The target is Prp, a ribosomal processing cysteine protease from Bacillota. Its site spans helices, strands and loops, with leucines set among charged and polar residues.

Target sequence: MITVKIERNKDNNIIAFWAQGHAEYAPYGEDIICAAISAILQTAVFGLQEYLELKPDVSTDDGWLNCRLQSKLACDQEVKAILETMLVGLKETAKAYSDYIKIEEV

Starting antibody Fv: VH: QVQLVQSGAEVKKPGASVKVSCKASGYTSKYQFINWMRQAPGQGLEWMGWIYVKAGTTTYADKFQGRVTFTLDTSISTAYMELSRLRSDDTAVYYCARPTGEDWNDSALAIWGQGTLVTVSS VL: DVVMTQSPLSLPVTLGQPASISCRSSQSLRFSPDVSTLHWYLQKPGQSPQLLIYEASNRASGVPDRFSGSGSGTDFTLKISRVEAEDVGVYYCMQDLESPYTFGQGTKLEIK

The two are predicted to dock like this:
Amino acid sequence: MITVKIERNKDNNIIAFWAQGHAEYAPYGEDIICAAISAILQTAVFGLQEYLELKPDVSTDDGWLNCRLQSKLACDQEVKAILETMLVGLKETAKAYSDYIKIEEV
Amino acid sequence: QVQLVQSGAEVKKPGASVKVSCKASGYTSKYQFINWMRQAPGQGLEWMGWIYVKAGTTTYADKFQGRVTFTLDTSISTAYMELSRLRSDDTAVYYCARPTGEDWNDSALAIWGQGTLVTVSS
Amino acid sequence: DVVMTQSPLSLPVTLGQPASISCRSSQSLRFSPDVSTLHWYLQKPGQSPQLLIYEASNRASGVPDRFSGSGSGTDFTLKISRVEAEDVGVYYCMQDLESPYTFGQGTKLEIK
């Protein structure tokens, strides 16, 4: 089970996200579910870093990306658009692989 | 480089309003937060809130909510702080300040205005 | 609200000697494992505050290397390796992790 965690501030804007666990979906090489979640998360981080030229706090924990923004930055409309689009992608992927992916608000 | 120049000292009566200006000179980024602080005579610094230049959105410290308004005139690179229903304990030096603007997620206040003394007396 | 507590509040120092100022927060100021959003300012007599140290340990542009910051979480220290006459003023720590942003009470540094 892959769990994706989403943290929001008091204004209901996403300020942090990270993933944990393993899907155990495909034994013959690469786990495509892990790859899909990684691509969605990394695309959001690149949108923040390369497109907006922000410096979010990004780290890797146990092979998973962890990203956090200062709460005031989450009010920017372009930041909201990137992060809410990421969440839409995560939710649609979780629908397709509901036995393997869980999304939690913290 | 970038400087913040504030409007001059003001003397007000209780119940009046005051509007302090903070003009940026030199280059500024739209990805910045103009913060407002005050300092009563002989006292420490107190944060009042910020305004986000790109969107004009604001955050006010709860203590000032309902009495303070931050605004912008981007055509002249000027931020304003208006404090209404003034009391004698609003007597303070008011400062605007901002980060460097080289990294808009950097929050430390590197650039300060010279301060504006507001005196509230009967 | 996050309460910032400075110690000492008054700091007389002999010229050329080291000085140390403590700042403690009522909550952790960790934004991330490696970043604490604690900043230090100096207000010289009759002047606006000026940034000395940002994010606990990074010197702001133009700040002499005799100033250093350390600490994380709830306990932070500003050190001056050799106090000079121009270092006289009031030192403030500040947090901007949680609204409202809050300052310590200030530490008045004087040459004795």
């Amino acid at each position: 089970m892959i769990t994706v965690k989403i943290e929001r501030n008091k204004d209901n804007n996403i300020i942090a996200f990270w993933a944990q666990g393993h899907a155990e979906y495909a034994p013959y090489g690469e786990d495509i579910i892990c790859a899909a979640i990684s691509a969605i998360l990394q695309t959001a981080v690149f949108g923040l870093q390369e497109y907006l030229e922000l410096k979010p706090d990004v780290s890797t924990d146990d092979g998973w990306l962890n990203c956090r923004l200062q709460s005031k930055l989450a009010c920017d409309q372009e930041v909201k658009a990137i992060l809410e689009t990421m969440l839409v992608g995560l939710k649609e992927t979780a629908k397709a692989y509901s036995d393997y992916i869980k999304i939690e608000e913290v | 480089q970038v400087q913040l120049v504030q409007s001059g000292a003001e003397v007000k009566k209780p119940g009046a309003s005051v509007k302090v200006s903070c003009k940026a000179s030199g280059y500024t980024s739209k990805y910045q937060f103009i913060n407002w602080m005050r300092q009563a005579p002989g006292q420490g610094l107190e944060w009042m809130g910020w305004i986000y230049v790109k969107a004009g959105t604001t955050t006010y410290a709860d203590k000032f909510q309902g009495r303070v308004t931050f605004t912008l005139d981007t055509s002249i690179s000027t931020a304003y702080m208006e404090l209404s229903r003034l009391r004698s304990d609003d007597t303070a030096v008011y400062y605007c300040a901002r980060p460097t603007g080289e990294d808009w997620n950097d929050s430390a206040l590197a650039i300060w205005g010279q301060g504006t003394l507001v005196t509230v007396s009967s | 609200d996050v309460v910032m507590t400075q110690s000492p509040l008054s700091l007389p120092v002999t010229l050329g000697q080291p000085a140390s100022i403590s700042c403690r927060s009522s909550q952790s100021l960790r934004f991330s494992p490696d970043v604490s959003t604690l900043h230090w300012y100096l207000q010289k007599p009759g002047q606006s505050p000026q940034l000395l140290i940002y994010e606990a340990s990074n010197r702001a542009s133009g700040v002499p290397d005799r100033f250093s910051g350390s600490g994380s979480g709830t306990d932070f220290t500003l050190k001056i390796s050799r106090v000079e006459a121009e270092d006289v003023g009031v030192y403030y720590c500040m947090q901007d992790l949680e609204s409202p942003y809050t300052f310590g009470q200030g530490t008045k540094l004087e040459i004795k």

Binding has not been measured; all structures and outcomes here are computed predictions. HC and LC mark the binder's heavy and light chains, each numbered sequentially.

## Round 1: HC Lys54Tyr, LC Phe31Asp

HC Lys54Tyr with LC Phe31Asp is predicted to be very unfavorable for binding. In the starting design, our first incumbent, HC Lys54 forms salt bridges with target Asp76 and Glu78, while LC Phe31 lies against target Asp57, Arg68, Leu69 and Gln70. The variant cannot be placed reliably, and losing either the charge or the ring could be responsible.

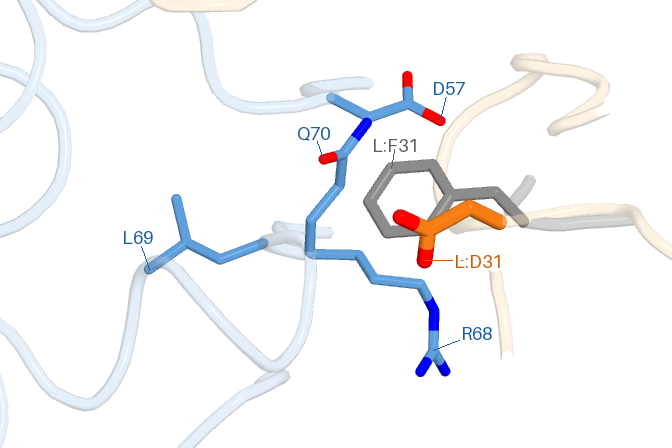
LC Phe31Asp overlaid on the earlier pose near target Asp57, Arg68, Leu69 and Gln70, with the old side chain gray, the new one orange and the target blue. Each close-up shows one of several predicted models, with close polar atoms joined by dashes; the text counts only contacts that most of the models share.

## Round 2: HC Trp104Val, HC Asn105Gln

The HC Trp104Val, HC Asn105Gln mutant looks like a wash in the prediction, so the incumbent stays. Packing against target Leu54, Leu73, Asp76 and Val79 disappears, as do hydrogen bonds to Lys55 and Gln70 and a nearby salt bridge. HC Tyr31 gains contact with target Leu52, which may compensate.

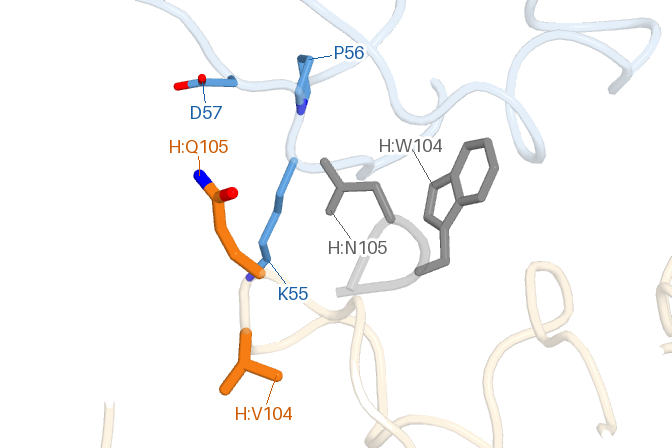
HC Trp104Val and HC Asn105Gln near target Lys55, Pro56 and Asp57, with the old binder overlaid on the new pose.

## Round 3: HC Phe33Tyr, LC Phe31Ser

The binder bearing HC Phe33Tyr and LC Phe31Ser is predicted to engage the target far less tightly than the incumbent does. One substitution adds a hydroxyl to a ring resting on target Lys72 and Leu73; the other removes the LC ring. No dependable pose emerges to separate their effects.

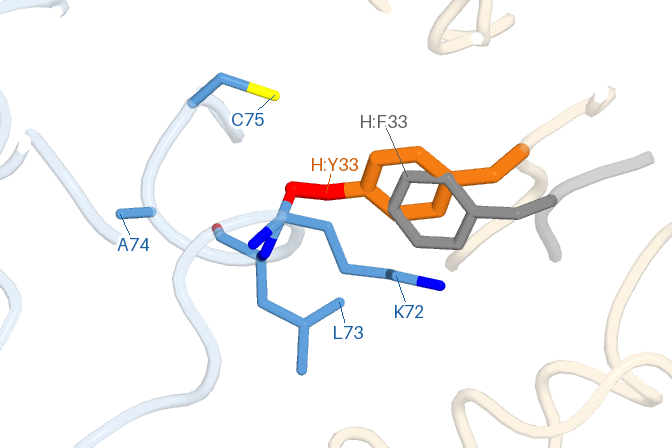
HC Phe33Tyr beside target Lys72, Leu73, Ala74 and Cys75.

## Round 4: LC Thr37Phe

With LC Thr37Phe, binding is expected to increase relative to the incumbent. Threonine has no consistent contact, whereas phenylalanine packs against target Gln70, probably because the larger side chain spans a gap. This variant becomes the incumbent.

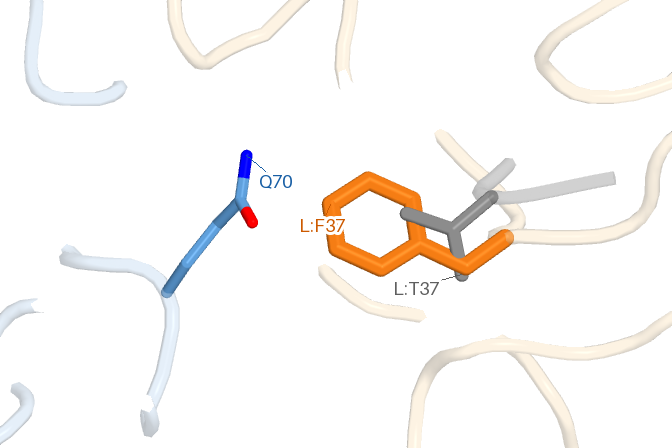
LC Thr37Phe beside target Gln70.

## Round 5: HC Ser29Tyr, HC Ala55Asp

HC Ser29Tyr with HC Ala55Asp makes predicted binding stronger, and both are carried forward. Neither old residue holds a contact; the tyrosine only grazes target Leu54, and the aspartate finds no partner. Elsewhere, HC Phe33, Tyr52 and Thr57 gain packing against target Cys75, while LC Ser32 loses its hydrogen bond to target Asp57. The benefit may therefore come indirectly, from how the binder sits.

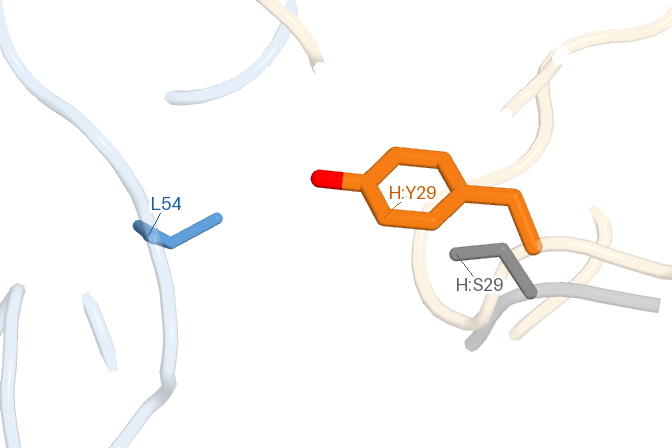
HC Ser29Tyr near target Leu54.

## Round 6: HC Tyr29Leu, LC Phe31Val

HC Tyr29Leu with LC Phe31Val is computed to be strongly unfavorable. The leucine gives up a marginal contact with target Leu54. The valine merely brushes target Arg68, where phenylalanine has broad packing and a backbone hydrogen bond. That looks like the greater loss, though neither substitution is tested alone.

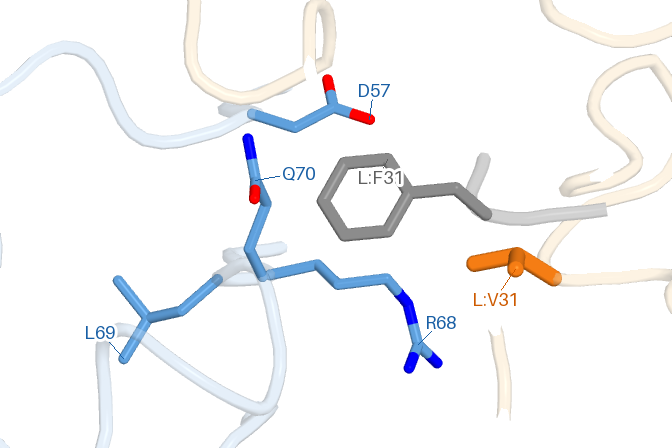
LC Phe31Val beside target Asp57, Arg68, Leu69 and Gln70.

## Round 7: HC Tyr31Met, HC Lys54Glu

As modelled, the HC Tyr31Met, HC Lys54Glu mutant looks like a large step backward. In the incumbent, HC Tyr31 covers target Leu52, Leu54 and Leu73 and hydrogen-bonds to the Leu52 backbone. Neither new residue keeps a stable contact. Methionine lacks the ring and hydroxyl, and glutamate plausibly repels target Asp76 and Glu78, the lysine's partners.

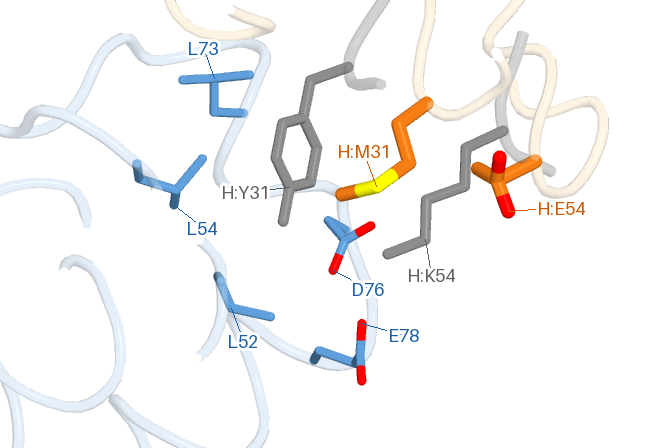
HC Tyr31Met and HC Lys54Glu with target Leu52, Leu54, Leu73, Asp76 and Glu78.

## Round 8: HC Asp106Ile

The binder bearing HC Asp106Ile is predicted to engage the target about as tightly as the incumbent, which stays. Neither residue makes a lasting contact. Hydrogen bonds to target Lys55 and Gln70 are lost from HC Trp104, but HC Asn105 picks up contacts with both, suggesting an even trade.

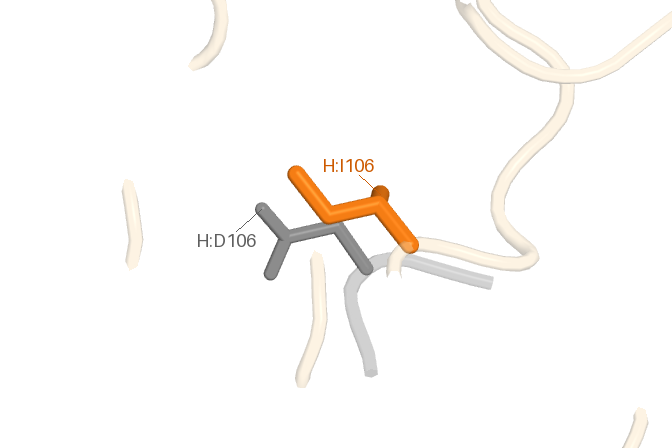
HC Asp106Ile, with no target residue close enough to draw.

## Round 9: HC Tyr31Leu, HC Ser107Asn

With HC Tyr31Leu and HC Ser107Asn, binding is expected to decrease. Of the three target leucines, the new leucine reaches only Leu54, and it cannot supply tyrosine's hydrogen bond. LC Phe31 also loses its bond to target Arg68. The asparagine adds packing and a hydrogen bond at target Gln70, apparently too little to compensate.

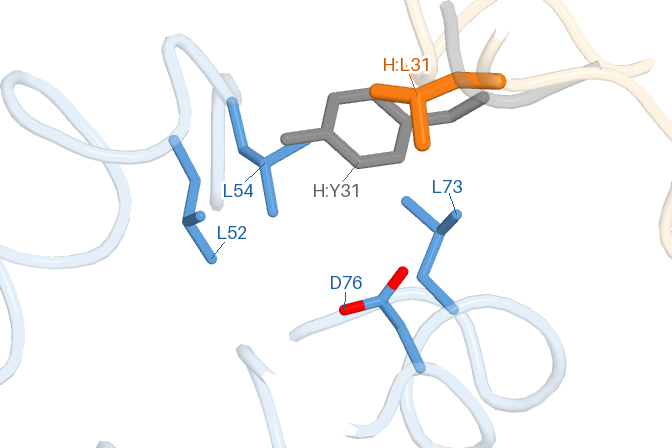
HC Tyr31Leu with target Leu52, Leu54, Leu73 and Asp76.

## Round 10: HC Phe33Trp

HC Phe33Trp makes modelled binding weaker. Tryptophan keeps target Lys72 and Leu73 but loses Cys75. Contacts also drop away at HC Tyr31, HC Trp104 and LC Phe31, suggesting that the bulkier ring disturbs the wider fit.

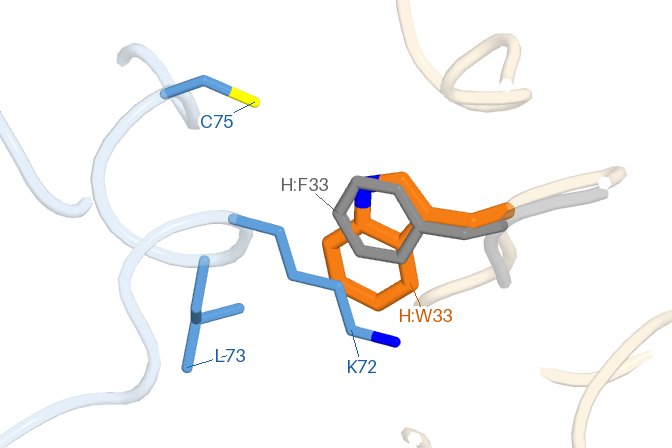
HC Phe33Trp beside target Lys72, Leu73 and Cys75.

## Round 11: LC Phe31Gln

LC Phe31Gln is predicted to be unfavorable. Glutamine packs only against target Arg68, without the backbone hydrogen bond. This single substitution shows that the position matters in its own right, probably because a flexible polar chain cannot cover the surface that a flat ring does.

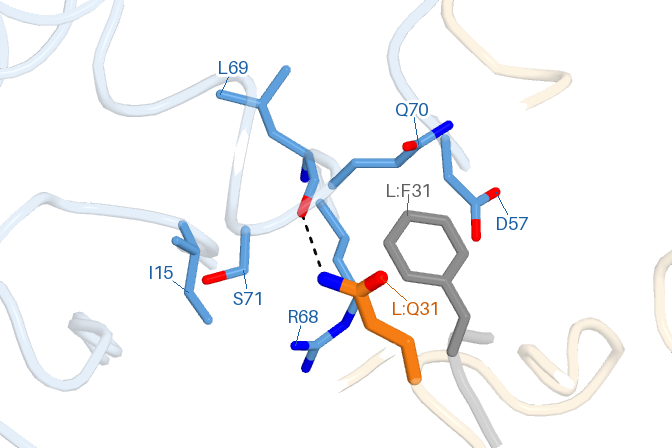
LC Phe31Gln with target Ile15, Asp57 and Arg68 through Ser71.

## Round 12: HC Lys30Ile, LC Ser99Tyr

The HC Lys30Ile, LC Ser99Tyr mutant looks like a step backward in predicted binding. The serine's backbone hydrogen bond to target Lys10 gives way to glancing contacts, and the lysine's faint contact with target Leu52 vanishes. Neighboring HC Tyr31 loses much of its hold on the leucine patch, which may outweigh new contacts from HC Trp104 and Asn105.

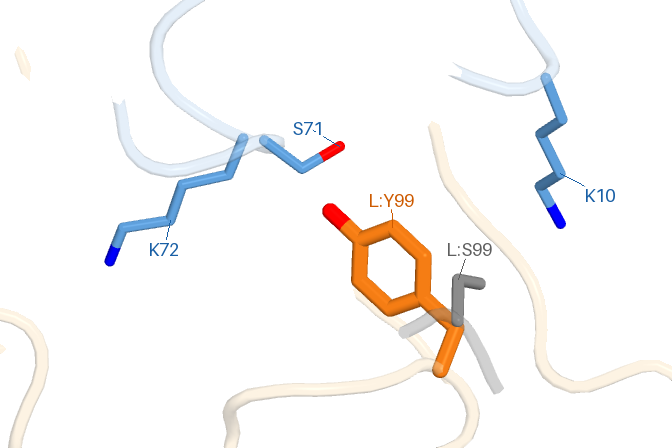
LC Ser99Tyr near target Lys10, Ser71 and Lys72.

## Round 13: HC Ser107Tyr, LC Phe31Glu

The binder bearing HC Ser107Tyr and LC Phe31Glu is computed to engage the target far less tightly than the incumbent does. The tyrosine rests on target Gln70, but the glutamate leaves phenylalanine's patch for target Ile15 and Ser71, perhaps repelled by Asp57. HC Trp50, Tyr52 and Thr57 lose packing at target Lys72 or Cys75, consistent with a shifted pose.

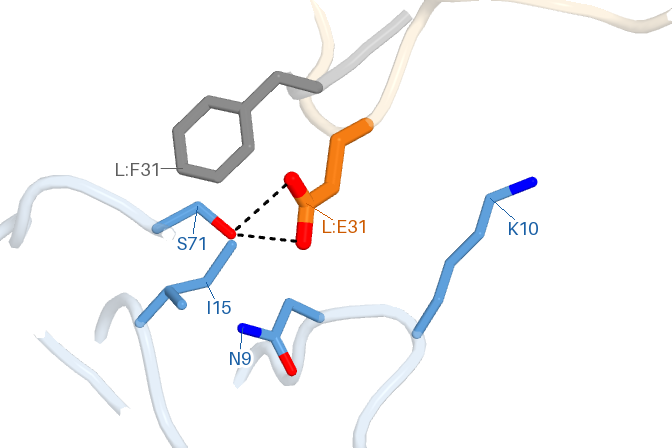
LC Phe31Glu near target Asn9, Lys10, Ile15 and Ser71, with the old binder overlaid on the new pose.

## Round 14: LC Phe31Tyr

With LC Phe31Tyr, binding is expected to stay roughly level with the incumbent, which is retained. Tyrosine preserves the ring's packing and hydrogen-bonds to the backbone of target Arg68 and Gln70. These bonds bring no clear gain, so the ring seems to be what counts.

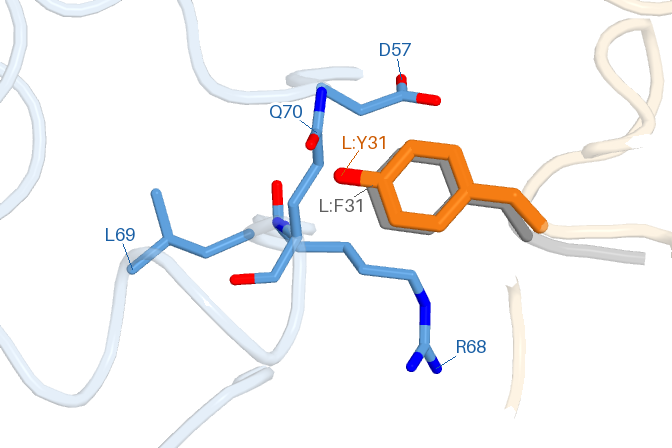
LC Phe31Tyr beside target Asp57, Arg68, Leu69 and Gln70.

## Round 15: HC Trp104Pro, HC Asp106Ile

HC Trp104Pro with HC Asp106Ile makes predicted binding stronger, and both are kept. Tryptophan packs against target Lys55, Pro56, Gln70 and Leu73; proline sits on Leu54 and Lys55 and retains the backbone hydrogen bond to Gln70. HC Asn105 gains bonds to target Lys55 and Gln70, while the isoleucine just skims Gln70. Since HC Asp106Ile alone is neutral, proline probably drives the gain, perhaps by shaping the loop, though it may need the isoleucine.

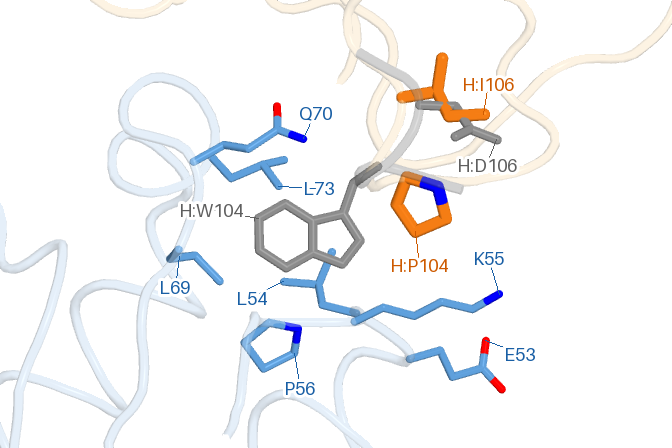
HC Trp104Pro and HC Asp106Ile with target Glu53 through Pro56, Leu69, Gln70 and Leu73.

## The final design

The best design carries LC Thr37Phe with HC Ser29Tyr, Ala55Asp, Trp104Pro and Asp106Ile. It is predicted to bind far better than the start, with a confidently modelled interface.

Final sequence: VH: QVQLVQSGAEVKKPGASVKVSCKASGYTYKYQFINWMRQAPGQGLEWMGWIYVKDGTTTYADKFQGRVTFTLDTSISTAYMELSRLRSDDTAVYYCARPTGEDPNISALAIWGQGTLVTVSS VL: DVVMTQSPLSLPVTLGQPASISCRSSQSLRFSPDVSFLHWYLQKPGQSPQLLIYEASNRASGVPDRFSGSGSGTDFTLKISRVEAEDVGVYYCMQDLESPYTFGQGTKLEIK

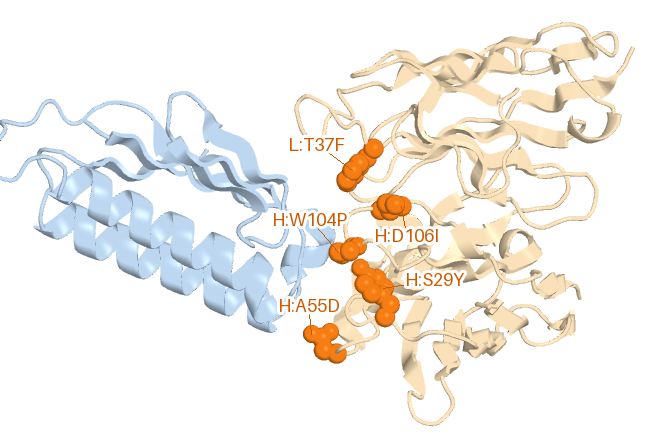
The final complex, with the target pale blue, the binder pale orange and side chains that differ from the start as orange spheres.

## What Prp wants from a binder

The predictions favor aromatic rings at several positions: phenylalanine or tyrosine at LC 31 over target Asp57 and Arg68 through Gln70, phenylalanine at LC 37 against target Gln70, and tyrosine at HC 31 on the leucine patch. HC Phe33, Trp50, Tyr52 and Thr57 cover the target surface around Cys75.

They also favor lysine at HC 54, facing target Asp76 and Glu78, although it is never replaced alone. In the third HC loop, backbone hydrogen bonding appears to matter more than bulk, with Pro104, Asn105 and Ile106 the preferred combination.

The changes to avoid are nonaromatic residues at LC 31 and tryptophan at HC 33. Paired substitutions also argue against removing the tyrosine at HC 31 or the positive charge at HC 54.